The target was the DUF413 domain-containing protein from Ferrimonas.

Target sequence: MSDVDFRFGSRIFVDNKRYARGFNRSGDFTIGESNLLTNFGDTMLKLATGQIDPLSDTERRFQEVCQARADAETPLERVWLKYQKLAHGKPRFYTLHDASSVSFDLDTPIDDD

Starting binder sequence: QKVTEKDLIDMARDYKEYFKLLLKAAEKKYGVDFDFSEKDYEEFFEIMKKNEPEIYKSLLSMAEDYLEEKEEKEKKKQQ

Predicted complex (target, then binder):
Amino acid sequence: MSDVDFRFGSRIFVDNKRYARGFNRSGDFTIGESNLLTNFGDTMLKLATGQIDPLSDTERRFQEVCQARADAETPLERVWLKYQKLAHGKPRFYTLHDASSVSFDLDTPIDDD
Amino acid sequence: QKVTEKDLIDMARDYKEYFKLLLKAAEKKYGVDFDFSEKDYEEFFEIMKKNEPEIYKSLLSMAEDYLEEKEEKEKKKQQ
Repeated sequence: MSDVDFRFGSRIFVDNKRYARGFNRSGDFTIGESNLLTNFGDTMLKLATGQIDPLSDTERRFQEVCQARADAETPLERVWLKYQKLAHGKPRFYTLHDASSVSFDLDTPIDDD
Repeated sequence: QKVTEKDLIDMARDYKEYFKLLLKAAEKKYGVDFDFSEKDYEEFFEIMKKNEPEIYKSLLSMAEDYLEEKEEKEKKKQQ
């Protein structure tokens, strides 16, 4: 029996709002990491949000890592947490409906020129 | 500038740890048994081309980036 059993996503995983050119062209992810996110990310999201039940020890452990019950050890677990940190590191401010913060973020790139 | 099957296999070998996960998932879904030989990579890509066209298109796109990386290394080597 192989030591890894994690299902393909039912669709490729994309994040058009944060990674419009794809993960591999962002500078944040290697080709290998981008492969994992693109091809497994739909399953990762569904496991992390409880939309599907795990079918293997690999998927069950992935869920535990998403729930902070275990440390990330596998490439699947590490890349998903890396993506969450880089893509959603600030979602609390954006969900508080603070339009001033959004406007301030837009001014930062102009000032840095 | 078309990506070939050889290019896909070369990429899969260079990124073996990540492609191992894809081959394992295909084994489970399509009832095949891979041992990571060159013939098994060929079979894997044929299965994905036929049955997982969106994943296959993403693999072709990644192979384009892989070839660009490979060309950059070749240029630096000749310098």

All structures and changes in binding were predicted by computation, and none was confirmed by measurement.

## Trial 1: Lys6Glu/Leu22Phe/Met48Leu

Lys6Glu/Leu22Phe/Met48Leu in the binder was expected to leave affinity for the target about the same. Binder Leu22, on helix 2, sat among target Phe8, Asn35, Asn39 and Phe40, and phenylalanine kept those neighbours while adding Leu36. Leucine at binder position 48 met target Phe8 as methionine had, and binder position 6 made no lasting contact. The site seemed to tolerate these hydrophobic exchanges, but the starting sequence remained the working design.

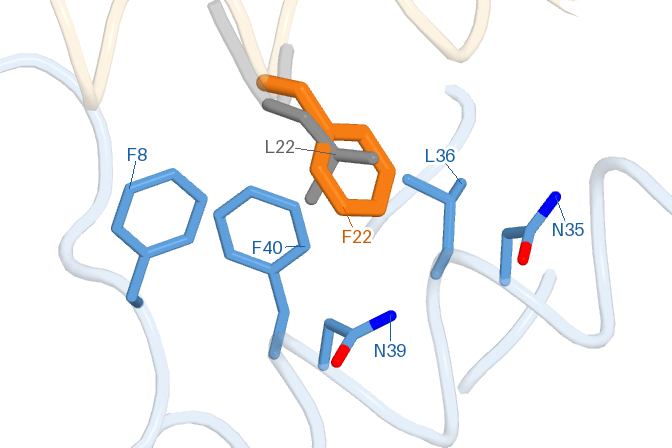
Binder Leu22Phe, with the old side chain in gray, the new one in orange, and target Phe8, Asn35, Leu36, Asn39 and Phe40 in blue. Each close-up shows one of several predicted models, with close polar atoms joined by dashes; the description keeps to bonds found in a majority of the models.

## Trial 2: Ala25Leu/Asp65Lys

Against the target, the Ala25Leu/Asp65Lys variant was predicted to perform far worse than the working design. It could not be placed reliably, so only the old contacts offered clues. Binder Ala25 had nestled against target Phe8 and Phe40, where leucine may have been too bulky. Binder Asp65 had formed a hydrogen bond with target Asn24 and a salt bridge with target Arg25, which a lysine would tend to repel.

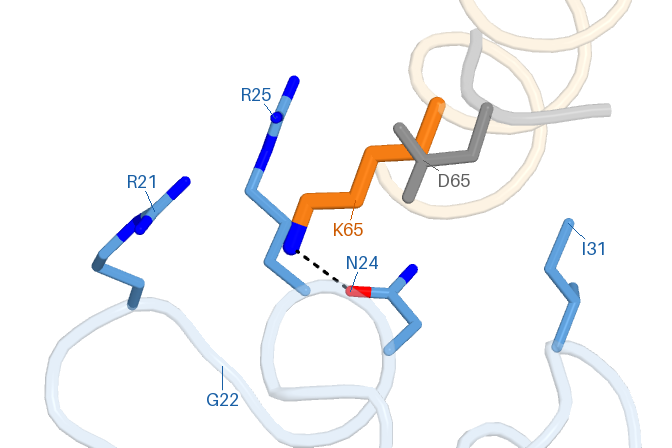
Binder Asp65Lys beside target Asn24, Arg25 and Ile31.

## Trial 3: Met48Leu/Asp65Asn

With Met48Leu/Asp65Asn, the binder was expected to hold the target less avidly. Binder Leu48 preserved the contact with target Phe8. Binder Asn65 still hydrogen-bonded to target Asn24 and lay against Arg25, but the neutral amide could not form the salt bridge. Since Met48Leu had been tolerated in trial 1, the lost charge was the likelier cause, although it was not tested alone.

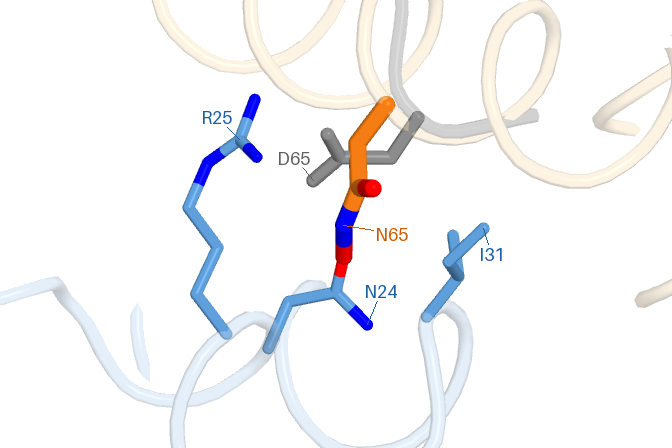
Binder Asp65Asn with target Asn24, Arg25 and Ile31.

## Trial 4: Met11Val/Tyr18His/Lys29Leu

The binder carrying Met11Val/Tyr18His/Lys29Leu roughly matched the working design in predicted binding. Binder His18 retained the tyrosine's contacts with target Gly32 and Leu36 but not Glu33. Binder Val11 lost a faint contact with target Ile31, while Leu29 settled against target Phe8, which lysine had only grazed. Nearby, binder Lys24 and Lys28 engaged more of the target's N-terminal segment, and Leu22 left target Asn35 and Asn39. Gains and losses may have cancelled, and the mutations were not kept.

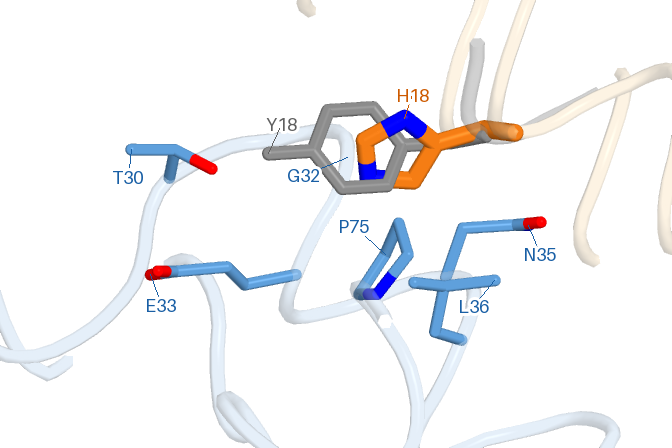
Binder Tyr18His near target Gly32, Glu33 and Leu36.

## Trial 5: Tyr15Phe/Leu21Arg

For the Tyr15Phe/Leu21Arg variant, computed affinity declined sharply, and no trustworthy complex emerged. Binder Leu21 had occupied a hydrophobic patch formed by target Val4, Leu36, Phe40 and Leu76. Burying a charged arginine there would be costly, which made it the stronger suspect. Binder Tyr15, resting on target Ile31 and Gly32, lost only its hydroxyl, though that too could have contributed.

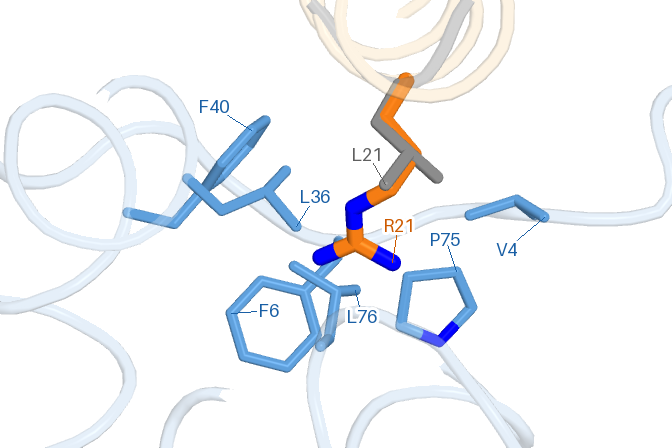
Binder Leu21Arg, overlaid on the working design's pose, among target Val4, Leu36, Phe40 and Leu76.

## Trial 6: Leu22Glu/Glu69His

The predicted consequence of Leu22Glu/Glu69His was greatly weakened binding. The variant's position on the target was uncertain, leaving its new contacts unknown. Binder Leu22 had lain against the rings of target Phe8 and Phe40, which would poorly compensate a carboxylate for losing its water. That plausibly mattered more than replacing binder Glu69, which had touched target Ile31.

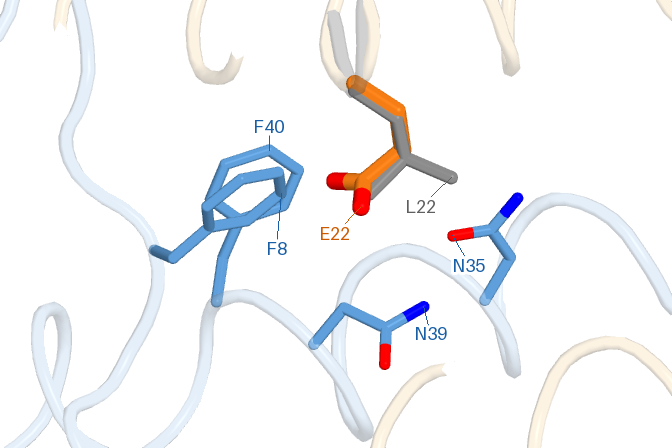
Binder Leu22Glu, superimposed on the working design's pose, with target Phe8, Asn35, Asn39 and Phe40.

## Trial 7: Tyr18Asp/Leu22Met/Ile55Met

Tyr18Asp/Leu22Met/Ile55Met was expected to raise the binder's affinity for the target. Binder Met22 kept the leucine's partners, Met55 added target Ile12 to Phe8 and Asn39, and binder Asp18 stayed on target Gly32 and Leu36 while leaving Glu33. Elsewhere, binder Leu21 reached target Pro75 and binder Lys24 formed a salt bridge with target Asp3, though binder Ser58 lost its hydrogen bond to target Asn39.

Flexible methionines may have fitted better around target Phe8, but no single mutation could be credited. All three entered the working design.

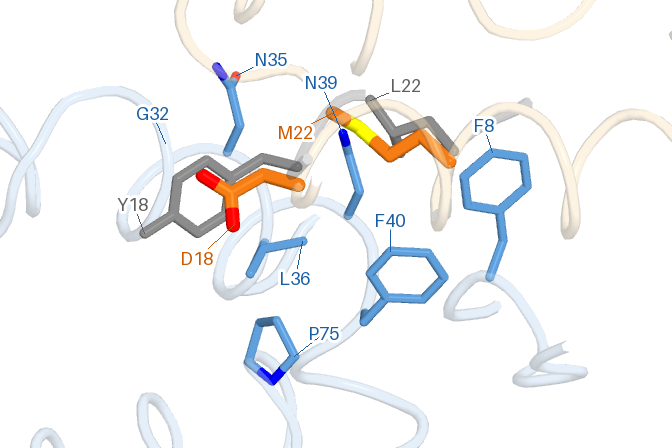
Binder Leu22Met and Tyr18Asp with target Phe8, Gly32, Leu36, Asn39 and Phe40.

## Trial 8: Tyr15Met/Ala26Val/Glu54Met

Against the target, the Tyr15Met/Ala26Val/Glu54Met variant did far worse in the predictions than the working design. Binder Tyr15 had spanned target Ile31 and Gly32, whereas methionine reached only Ile31. Binder Met11 and Asp18 also came away from target Ile31 and Leu36, respectively. Binder Val26 stayed on target Phe8, and Met54 made fuller contact with target Ile12. A flat ring may have suited the backbone exposed at the target's glycine, though crowding by the valine could not be excluded.

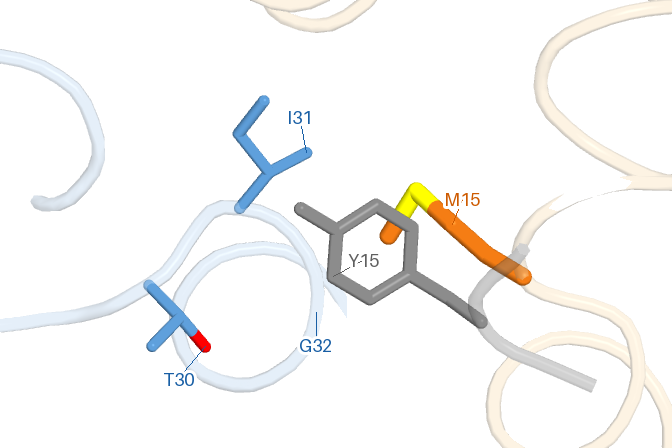
Binder Tyr15Met beside target Thr30, Ile31 and Gly32.

## Trial 9: Leu21Ile/Leu23Met

With Leu21Ile/Leu23Met, the binder was predicted to hold the target more avidly. Binder Ile21 touched target Val4, Leu36, Phe40, Pro75 and Leu76, just as leucine had, and binder position 23 had no persistent partner on the target before or after. The contacts therefore did not explain the gain, although isoleucine's different branching may have fitted the patch more closely. Both mutations were carried forward.

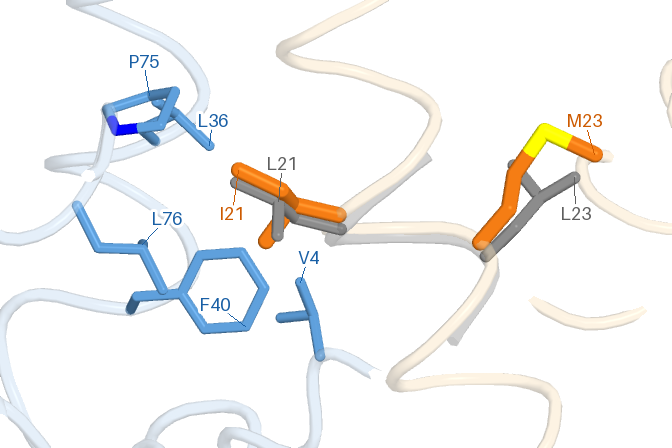
Binder Leu21Ile and Leu23Met with target Val4, Leu36, Phe40, Pro75 and Leu76.

## Trial 10: Tyr15Val/Lys28Gln

The binder carrying Tyr15Val/Lys28Gln underperformed the working design in modelled binding. Binder Lys28 had formed a salt bridge with target Asp3 and leaned on Asp5. Glutamine traded that bridge for contact with target Val4 and a hydrogen bond to the Asp5 backbone, while binder Ile21 lost Val4. Binder Val15 still met target Ile31 and Gly32. Either the lost charge beside this acidic segment or the lost aromatic ring could have been responsible.

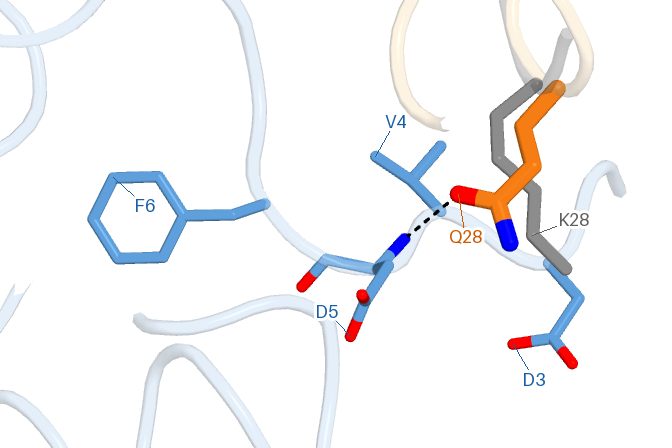
Binder Lys28Gln alongside target Asp3, Val4, Asp5 and Phe6.

## Trial 11: Phe19Asn/Glu52Met

For the Phe19Asn/Glu52Met variant, predicted affinity fell steeply, with no dependable bound arrangement to inspect. Binder Phe19 had rested on target Asn35, whereas Glu52, in a binder loop, had only skimmed target Phe8. Asparagine offers less packing surface than phenylalanine and favors helices less, so the mutation in helix 2 seemed the more probable cause.

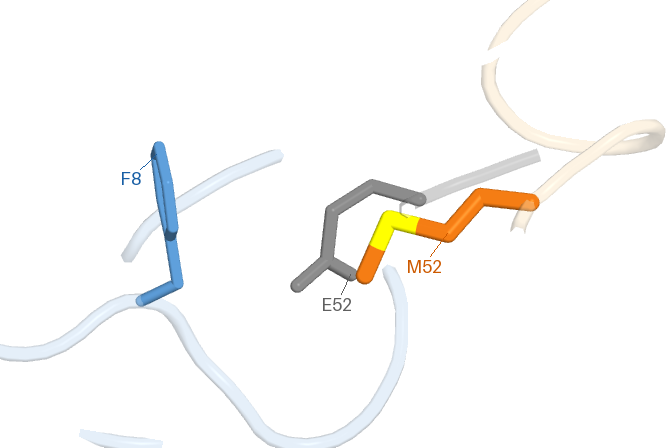
Binder Glu52Met, placed on the working design's pose, near target Phe8.

## Trial 12: Glu54Met/Met55Thr

The computed consequence of Glu54Met/Met55Thr was weakened binding. In the working design, Met55 now lay against target Phe8, Gly9 and Asn39, and threonine retained only a glancing contact with Asn39. Binder position 54 scarcely reached target Ile12 with either side chain. The simplest reading was that threonine was too short to cross from helix 4 to the target's loop.

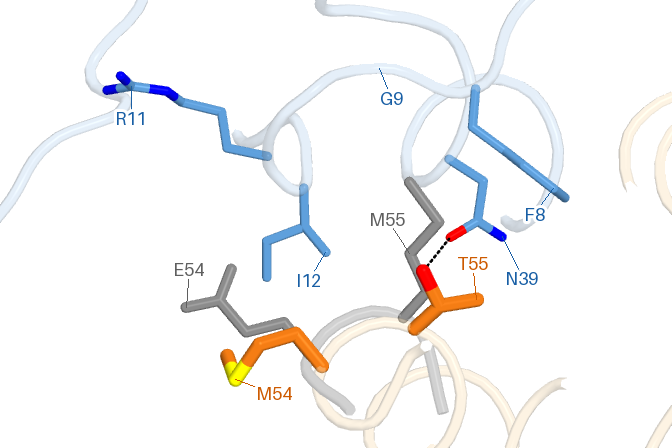
Binder Met55Thr and Glu54Met with target Phe8, Gly9, Ile12 and Asn39.

## Trial 13: Ala26Leu/Glu52Lys

Ala26Leu/Glu52Lys in the binder was expected to lower affinity for the target. Binder Leu26 touched target Phe8 as alanine had, and Lys52 engaged the same ring more fully than glutamate. However, binder Ile21 and Lys28 lost contact with target Val4 and Asp5, respectively. Extra bulk around Phe8 may have nudged the target's N-terminal segment away from the binder.

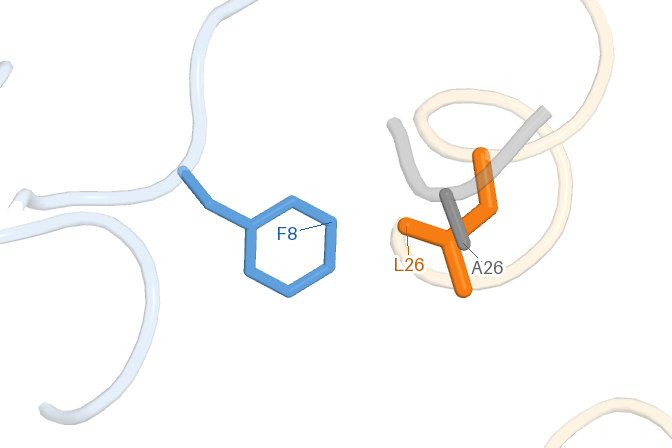
Binder Ala26Leu next to target Phe8.

## Trial 14: Ile21Tyr/Ala25His

Against the target, the Ile21Tyr/Ala25His variant was predicted to fare worse than the working design. Binder Tyr21 kept target Phe40, Pro75 and Leu76 but lost Val4 and Leu36. Binder His25 left target Phe40, lying against Phe6, Arg7 and Phe8 and hydrogen-bonding to Asp5. Binder Met22 and Ala26 also lost target Asn35 and Phe8, respectively. The larger rings probably disturbed the seating of helix 2, outweighing gains such as a restored hydrogen bond from binder Ser58 to target Asn39.

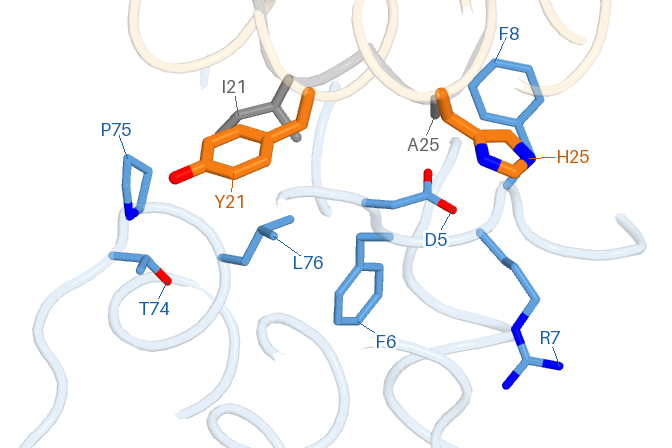
Binder Ile21Tyr and Ala25His with target Asp5, Phe6, Arg7, Phe8, Pro75 and Leu76.

## Trial 15: Met11Trp/Met55Thr

With Met11Trp/Met55Thr, the binder was expected to hold the target far less avidly. Binder Thr55 again lost target Phe8 and Gly9, only brushing Ile12 and Asn39. Binder Trp11 kept target Ile31 and added Asn35, but binder Tyr66 and Phe19 lost those respective partners. The drop was larger than in trial 12, suggesting that tryptophan compounded the threonine's effect by displacing its neighbours.

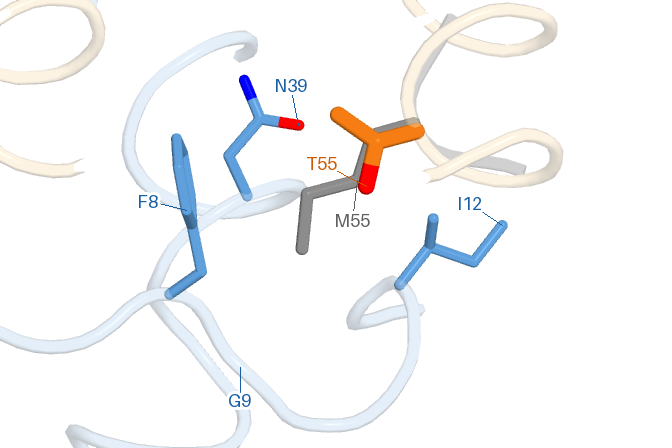
Binder Met55Thr with target Phe8, Gly9, Ile12 and Asn39.

## Trial 16: Asp18Leu/Ala26Asn/Met55Asn

The binder carrying Asp18Leu/Ala26Asn/Met55Asn fell far short of the working design in predicted binding. Binder Leu18 kept the aspartate's partners, but Asn26 hardly reached target Phe8. Binder Asn55 stayed on target Phe8, exchanged Gly9 for Ile12 and hydrogen-bonded to Asn39. Binder Ile21 lost target Val4 and Pro75, and binder Met11 lost target Ile31. Polar amides were probably poor replacements for nonpolar groups around the target's ring, even with a new hydrogen bond.

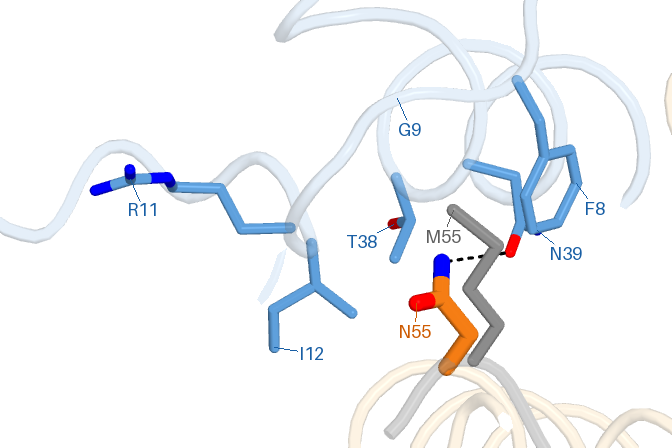
Binder Met55Asn near target Phe8, Gly9, Ile12 and Asn39.

## Trial 17: Leu59Ala/Glu69Gln

For the Leu59Ala/Glu69Gln variant, predicted affinity improved. Binder positions 59 and 69 only grazed the target before and after, with Ala59 remaining near target Asn35 and Gln69 near target Ile31. The gains lay elsewhere: binder Asp65 reached target Ile31, and binder Glu68 formed a salt bridge with target Arg25. Less bulk at 59 or less charge at 69 may have let helix 4 settle differently. Both mutations were kept.

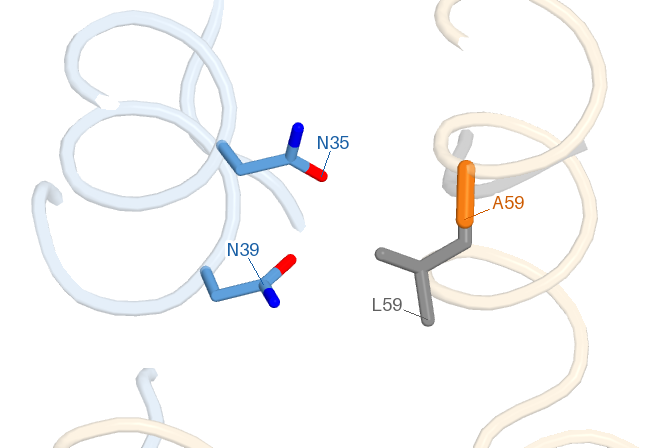
Binder Leu59Ala beside target Asn35 and Asn39.

## The final design

The best design combined Tyr18Asp/Leu21Ile/Leu22Met/Leu23Met/Ile55Met/Leu59Ala/Glu69Gln. It was predicted to bind far better than the starting binder, and its interface was modelled with confidence.

Final binder sequence: QKVTEKDLIDMARDYKEDFKIMMKAAEKKYGVDFDFSEKDYEEFFEIMKKNEPEMYKSALSMAEDYLEQKEEKEKKKQQ

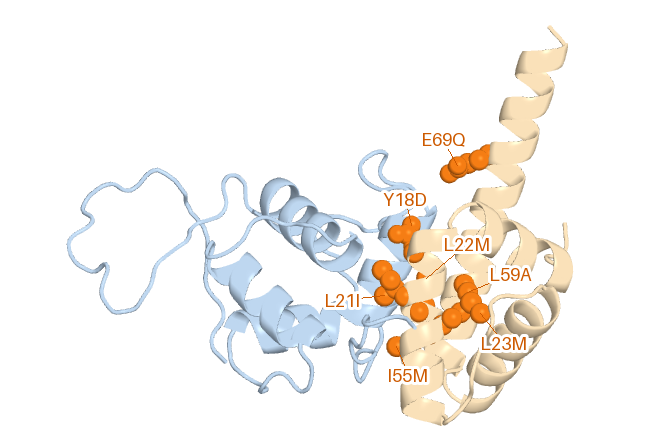
The whole final complex, with the target in pale blue, the binder in pale orange and side chains that differ from the start as orange spheres.

## What this target wanted

The predictions favored a close, nonpolar fit around target Phe8, Leu36 and Phe40. On the binder, that meant an aliphatic residue such as isoleucine at 21, hydrophobic residues at 22 and 48, methionine's reach at 55, and small alanines at 25 and 26. Designs also did best when they kept binder Tyr15 over target Ile31 and Gly32, and binder Phe19 against target Asn35. At the edges, the favored designs offered acidic residues at 65 and 68 to target Arg25, and lysine at 28 to the target's acidic N-terminal segment. Binder position 18 was more permissive.

Because mutations came in groups, these preferences remained inferences. The predictions argued against charge at binder positions 21 and 22, added bulk at 11, 21, 25 and 26, short polar residues at 55, and loss of the negative charge at 65. New hydrogen bonds did not rescue variants that had given up hydrophobic packing.